The site on this archaeal YjbQ family protein poses a problem of mixed chemistry. Acidic and basic side chains lie close together on loops and helices, with small nonpolar patches and the edge of a strand among them. A partner has to cover this surface while compensating the charged groups for the water it displaces.

The target sequence is: MKVETGSFTVKTERRLQVLDVTGKVEEWLSTVGGVNGLLVVYVPHTTAAVAVNEAEPRLMEDIVEFIRELTKPGGPWKHNLVDVNAHAHLGNTIIGDSRVIPVVGGRLSLGTWQRILFVEMDGPRERTVNLLYLGE

The starting design, a 66-residue minibinder, is: QLSPEERRRLEYKLRRTEEYLEYFEKNGKLSKGKGKRKGNYYYYDDDPEEYLWLKEEYLKTRRALQ

Co-folded model of the target and the binder:
Amino acid sequence: MKVETGSFTVKTERRLQVLDVTGKVEEWLSTVGGVNGLLVVYVPHTTAAVAVNEAEPRLMEDIVEFIRELTKPGGPWKHNLVDVNAHAHLGNTIIGDSRVIPVVGGRLSLGTWQRILFVEMDGPRERTVNLLYLGE
Amino acid sequence: QLSPEERRRLEYKLRRTEEYLEYFEKNGKLSKGKGKRKGNYYYYDDDPEEYLWLKEEYLKTRRALQ
């Protein structure tokens, strides 16, 4: 039983942006040699989030537009009295900041259409994604 | 009247608002409701109504700090 930790950086270029980071997670898993266990993807930011969903181009556009419509940047949110990013905090609350993905046979146990998506809501920024592997 | 904490919060907000105004003026595309693909990620064009809201917030915040 081992515990491995790591991280990678994501440079975001827009105020709202969705990025497929599955490849970076897979690369890290290979580096630490995880065989069977759990991999935690954790975003240590209250204005970004992580999801597991399909990375189909039109759906990715719909995800961004859905987040904008749901969280209403510039809306009547009280946090906008002290910042201009209340929508991003609300998005983090709804989407979540961590996912746990099983590792089986040295690979992420993702379904055919599942990708790990990083969701930027207060960009552009340089963001950190933390990783923890627990298992064999 | 602004407490020291309230002043610090408004000064922070002012700086954040300036950062986004610079973003919109320098790098943003002012289109409503349209996502774009770039490289291996997708993003949404910035909302011109949001830009106008940010300009108004900037002026309000400056007045509150005077």

All structures here are computed, and effects on binding are inferred from the modelled interfaces, with nothing measured. Each variant is built from the best design so far, called the baseline, and compared with it. Residues belong to the binder unless assigned to the target.

The first variant carries Y41→H in the second strand, where the tyrosine hydrogen-bonds to target E13 and lies against target Q17 and L19. Per the model, binding moves neither up nor down, and the baseline stays. The smaller histidine holds no lasting contact, which suggests that the tyrosine's interactions contribute little in this setting.

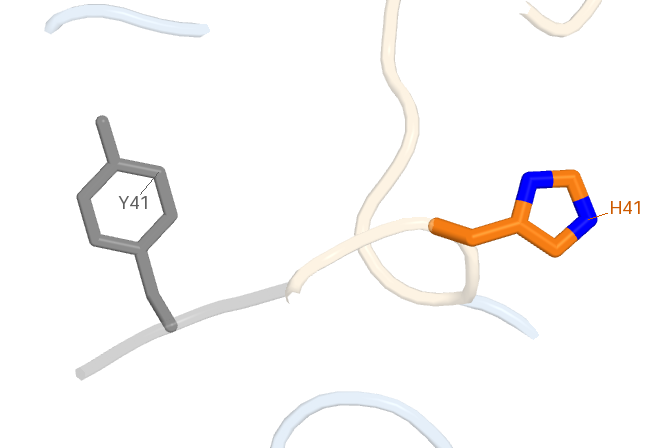
Y41→H, with the old side chain in gray and the new in orange; target residues, blue in these close-ups, are too distant to appear here. Throughout, dashed lines are the polar contacts of just the one model drawn; the text goes by what most predictions agree on, which may be fewer bonds.

T17→L alters a threonine of the first helix that only grazes target V84. Predicted affinity stands level with that of the baseline, and the replacement is dropped. Leucine rests against the valine, and W53 gains a hydrogen bond to the backbone of target G74, but these additions bring no evident benefit.

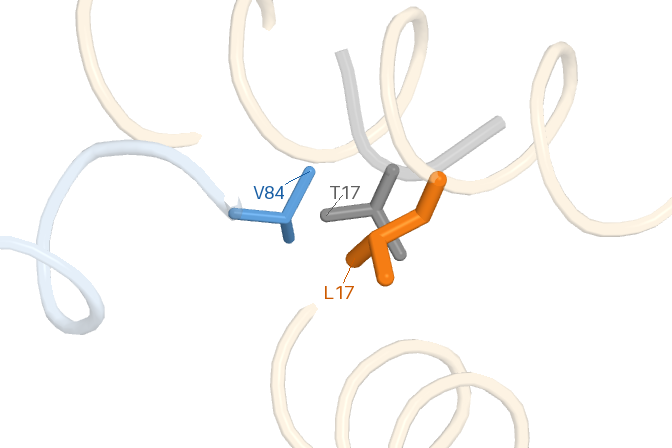
T17→L beside target V84.

D46→L and E57→Q remove two negative charges, one from a loop with no regular target contact and one from the second helix, where it brushes target N80. The pair is expected to leave binding unchanged and is not kept. The binder shifts, with Q57 meeting target V84 and Y23 trading its contact with target R14 for a hydrogen bond to the backbone of target E13. R16 loses its salt bridge to target D83, so gains and losses may cancel.

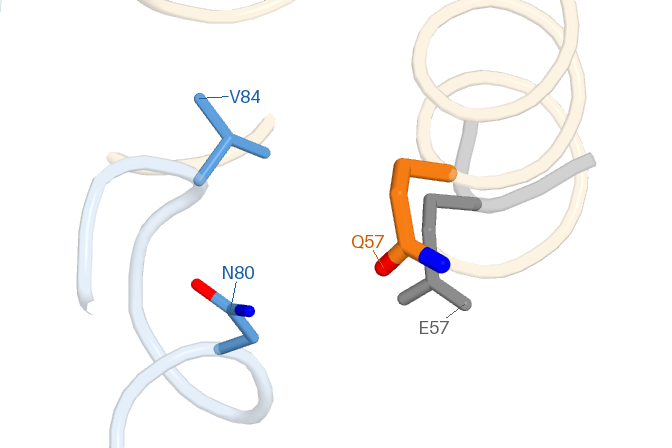
E57→Q with target N80 and V84.

Y41→W enlarges the ring lying on target Q17 and L19 and removes its hydroxyl, while E50→R reverses a charge that pairs with target R15 and R68. Modelled binding moves downward, and the baseline stands. The variant cannot be placed reliably on the target. Repulsion among arginines is a plausible cause, although the bulk of tryptophan may also matter.

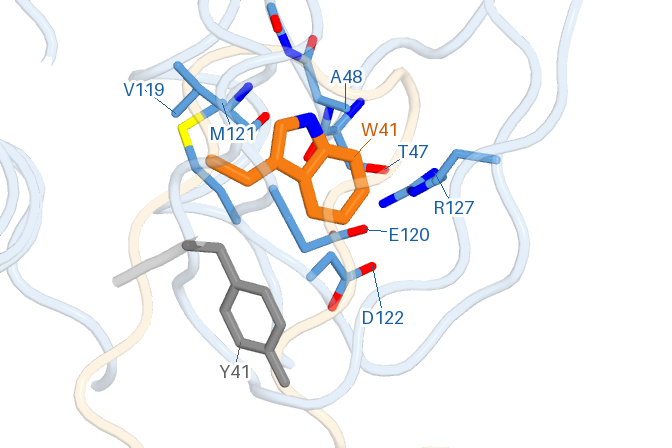
Y41→W overlaid on the earlier pose, with target residues including T47, A48, M121 and D122.

N27→S shortens a first-helix side chain at the fringe of target R14. Computed affinity stands about level with that of the baseline, which is retained. The position of the bound variant is uncertain, however, so this is weak evidence that serine is tolerated.

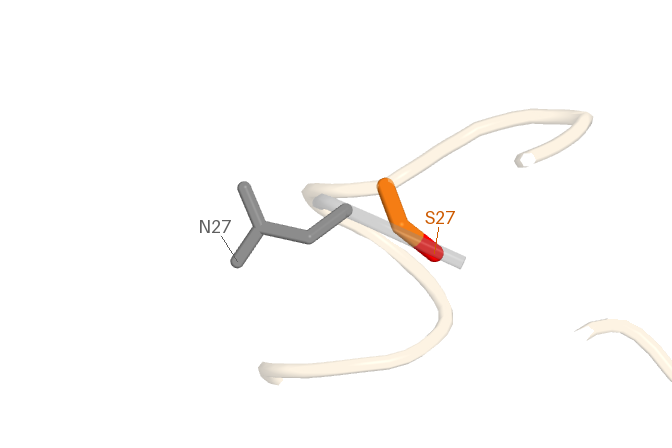
N27→S, with no target residue near enough to draw.

R16→Y and Y23→V both fall in the first helix. R16 forms salt bridges with target D83 and D122, and Y23 leans on target R14 and P124. The expectation is that they weaken binding, and both are set aside. No dependable bound arrangement emerges. Losing either the charge pairing or the broad ring could be responsible.

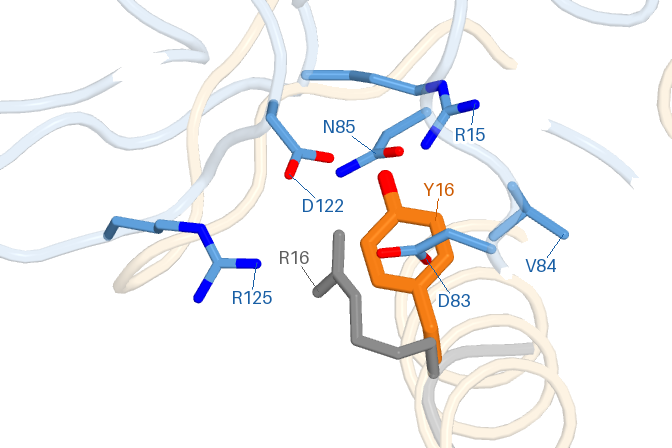
R16→Y overlaid on the earlier pose, near target D83, D122 and R125.

K13→F replaces a lysine that hydrogen-bonds to the backbone of target N80 and runs along target L81, V82 and D83. With it, Y42→F alters a residue that pairs its backbone with target V18 and covers target P57 and M60. In the model, binding falls, so the baseline remains. The geometry of the complex is unresolved. Each replacement removes a polar group, but their costs cannot be separated.

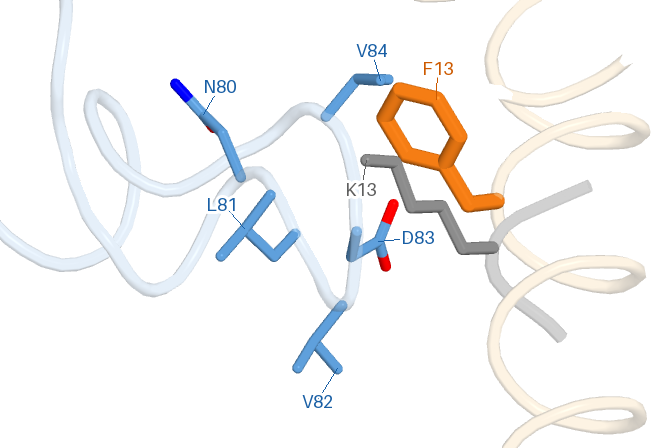
K13→F with the target stretch from N80 to V84.

Y43→F takes the hydroxyl from a second-strand ring that touches target R14 and Q17. Predicted affinity matches that of the baseline, and tyrosine stays. The binder settles differently, leaving F43 without a steady partner and drawing Y12 away from target D83. The contacts do not explain why these losses cost so little.

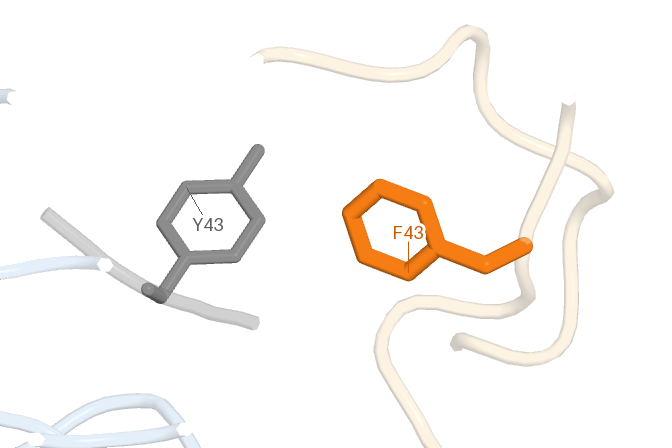
Y43→F, with the old binder overlaid on the new pose and no target residue in range.

K29→E reverses the charge of a loop residue that makes no sustained contact with the target. Binding is expected to be unchanged, and the baseline is kept. Glutamate likewise finds no partner, so this charge is probably too remote to matter.

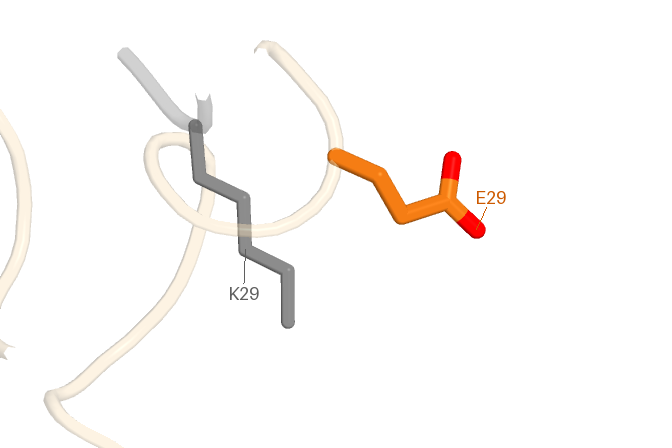
K29→E, with the old binder overlaid on the new pose and no target residue nearby.

R9→H changes a first-helix residue resting on target V82, and D47→K changes a loop residue just within reach of target R68. Per the model, binding moves upward, and this variant becomes the baseline. H9 keeps the valine contact. K47 forms a salt bridge with target E65 and lies against target R68 despite their like charges, while Y43 leaves target R14. The new bridge may help, but neither replacement is tested alone.

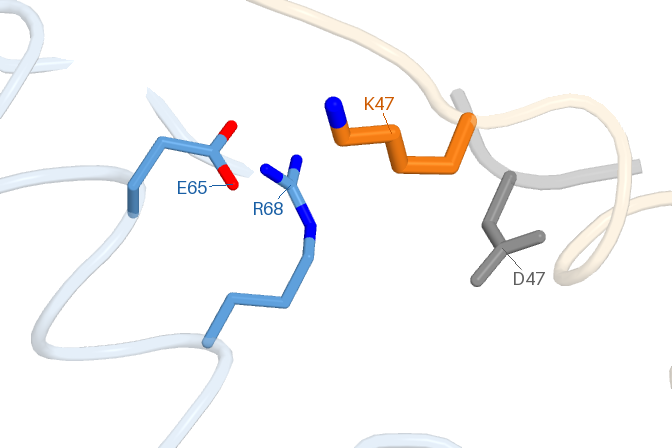
D47→K with target E65 and R68.

Y23→Q and N27→Y move an aromatic ring one turn along the first helix. The old tyrosine contacts target R14 and P124, whereas the asparagine scarcely reaches that arginine. Computed affinity stands below that of the baseline, and the pair is discarded. No reliable placement is found, so it is only an inference that a ring at 27 cannot stand in for one at 23.

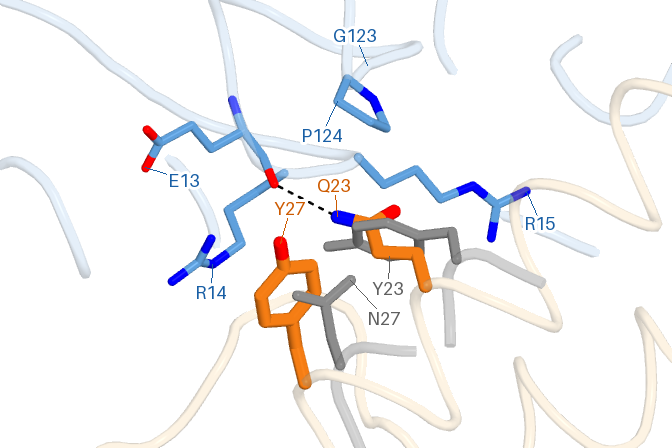
Y23→Q and N27→Y near target R14, R15 and P124.

K47→D restores the original aspartate in place of the lysine paired with target E65. Alongside it, E50→F replaces a second-helix glutamate that bridges target R15 and R68 and touches target P73. The prediction is that they strengthen binding, and both enter the baseline. F50 nestles among target R15, P73, G74 and H87, and D47 stays against target R68, although Y20 loses hydrogen bonds to the backbone of target D122 and G123. A ring can cover the flat faces of arginine, proline and histidine, which may be worth more than salt bridges that compete with water. The return to aspartate could also contribute.

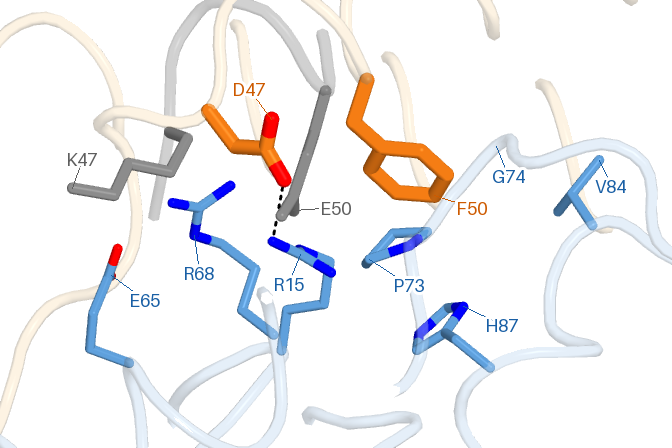
E50→F and K47→D with target R15, E65, R68, P73, G74 and H87.

L54→M exchanges a branched second-helix side chain, seated on target V84, for a more flexible one. Modelled binding moves downward, and leucine is retained. Methionine still reaches the valine, but Y23 and F24 part from target R15. Y23 also leaves target R14 and gains a hydrogen bond to the backbone of target E13. Leucine may therefore help to hold the first helix's rings in position.

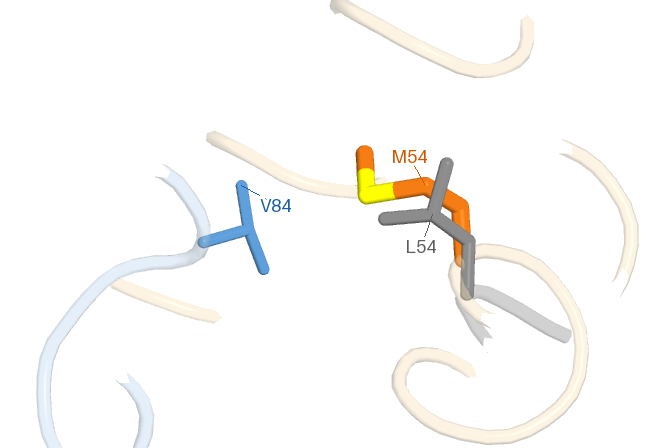
L54→M beside target V84.

R16→K keeps the positive charge facing target D83 and D122, and Y23→F keeps the ring lying over target R14, R15 and P124. Predicted affinity stands far below that of the baseline, which is unchanged. The model offers no trustworthy complex. Lysine cannot reproduce arginine's planar array of hydrogen-bond donors, and phenylalanine lacks the hydroxyl, so either loss or both may be at fault.

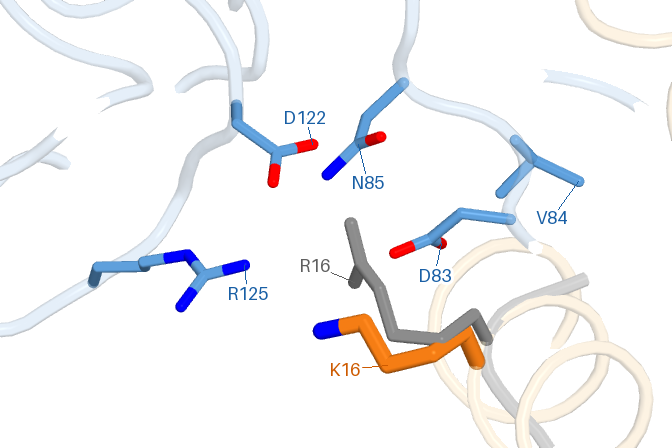
R16→K near target D83, D122 and R125.

N27→R replaces an asparagine that now hydrogen-bonds to target R14, while E57→D shortens a glutamate at the margin of target N80. The pair is expected to leave binding as it is and is not adopted. R27 lies along target R14, where added contact may offset charge repulsion, and D57 only skims target V84.

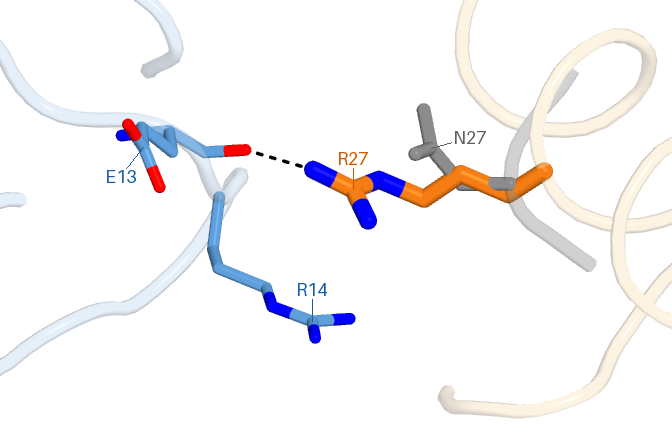
N27→R with target E13 and R14.

G35→A adds a methyl group to a loop residue with no stable target contact. Y44→L, in another loop, replaces a ring that spans target V64, E65 and R68 and hydrogen-bonds to that glutamate. In the model, binding rises, and both are carried forward. A35 now sits on target E61, V64 and E65, its backbone hydrogen-bonding to the last. L44 touches target L16 and R68 and forms a backbone-to-backbone hydrogen bond with that leucine. Elsewhere, Y41 gains a hydrogen bond to target E13, K38 nears the like-charged target R14, and D47 leaves target R68. The replacements may cooperate, with alanine taking over the helix surface that tyrosine vacates as the backbone pairing extends.

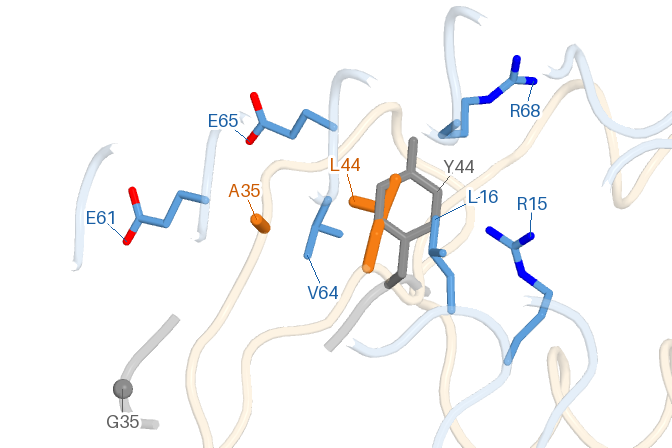
Y44→L and G35→A with target L16, E61, V64, E65 and R68.

N27→F puts a nonpolar ring where asparagine, in this baseline, makes only glancing contact with target R14. Computed affinity stands above that of the baseline, and the replacement is kept. Phenylalanine touches the arginine just as lightly, while D47 returns to target R68. The local contacts do not account for the gain.

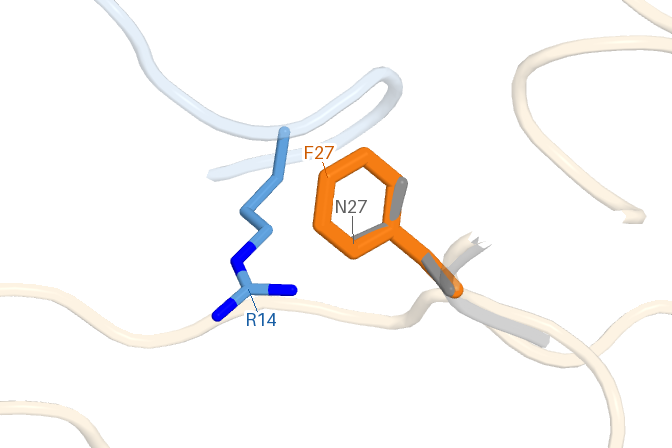
N27→F beside target R14.

Y20→N shrinks a first-helix residue that lies on target R15 and V84 and hydrogen-bonds to target D122. It comes with K36→R, at a first-strand position lacking any steady partner. The expectation is that they weaken binding greatly, and neither is kept. N20 hardly reaches target R15 and V84, and R36 remains unengaged. K38 and Y41 withdraw from target R14, while L44 picks up target V64. Loss of the tyrosine is the likelier cause, though it is not isolated.

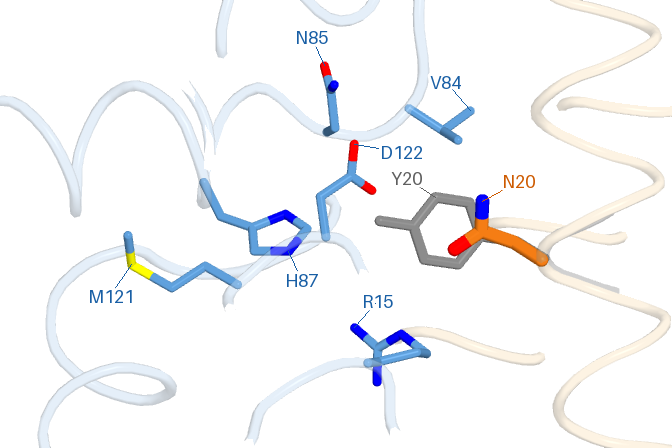
Y20→N with target R15, V84 and D122.

The best design overall carries R9→H, N27→F, G35→A, Y44→L and E50→F. It is predicted to bind far better than the starting design, and its interface is modelled with confidence.

Its sequence is: QLSPEERRHLEYKLRRTEEYLEYFEKFGKLSKGKAKRKGNYYYLDDDPEFYLWLKEEYLKTRRALQ

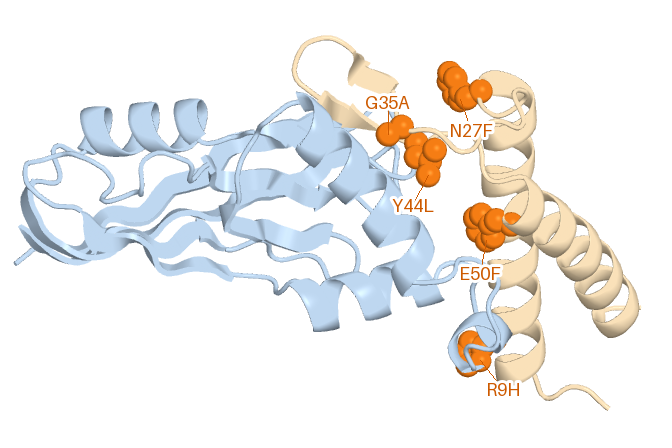
The final complex, with the target in pale blue, the binder in pale orange and the side chains that differ from the start as orange spheres.

Against this target, the predictions favor a first helix that presents arginine at 16 to target D83 and D122, with tyrosines at 20 and 23 covering target R14, R15, V84 and P124. They favor backbone pairing from Y42 and L44 to target V18 and L16, a small alanine at 35 against the target helix, and phenylalanine at 50 beside target P73 and H87. In the best model, K13 and W53 hydrogen-bond to target backbone, and acids at 45, 47 and 49 pair with the target's arginines. Much of this rests on paired replacements or on contacts alone, but the preferences for leucine over methionine at 54 and phenylalanine over asparagine at 27 are tested singly.

The predictions give little reward for an extra contact with target V84 or a charge reversal away from the interface. They counsel caution with arginine at 50 and tryptophan at 41, and with removing the polar groups at 13 and 42. Above all, they disfavor the variants that disturb R16, Y20 or Y23, even when the replacements are close chemical relatives.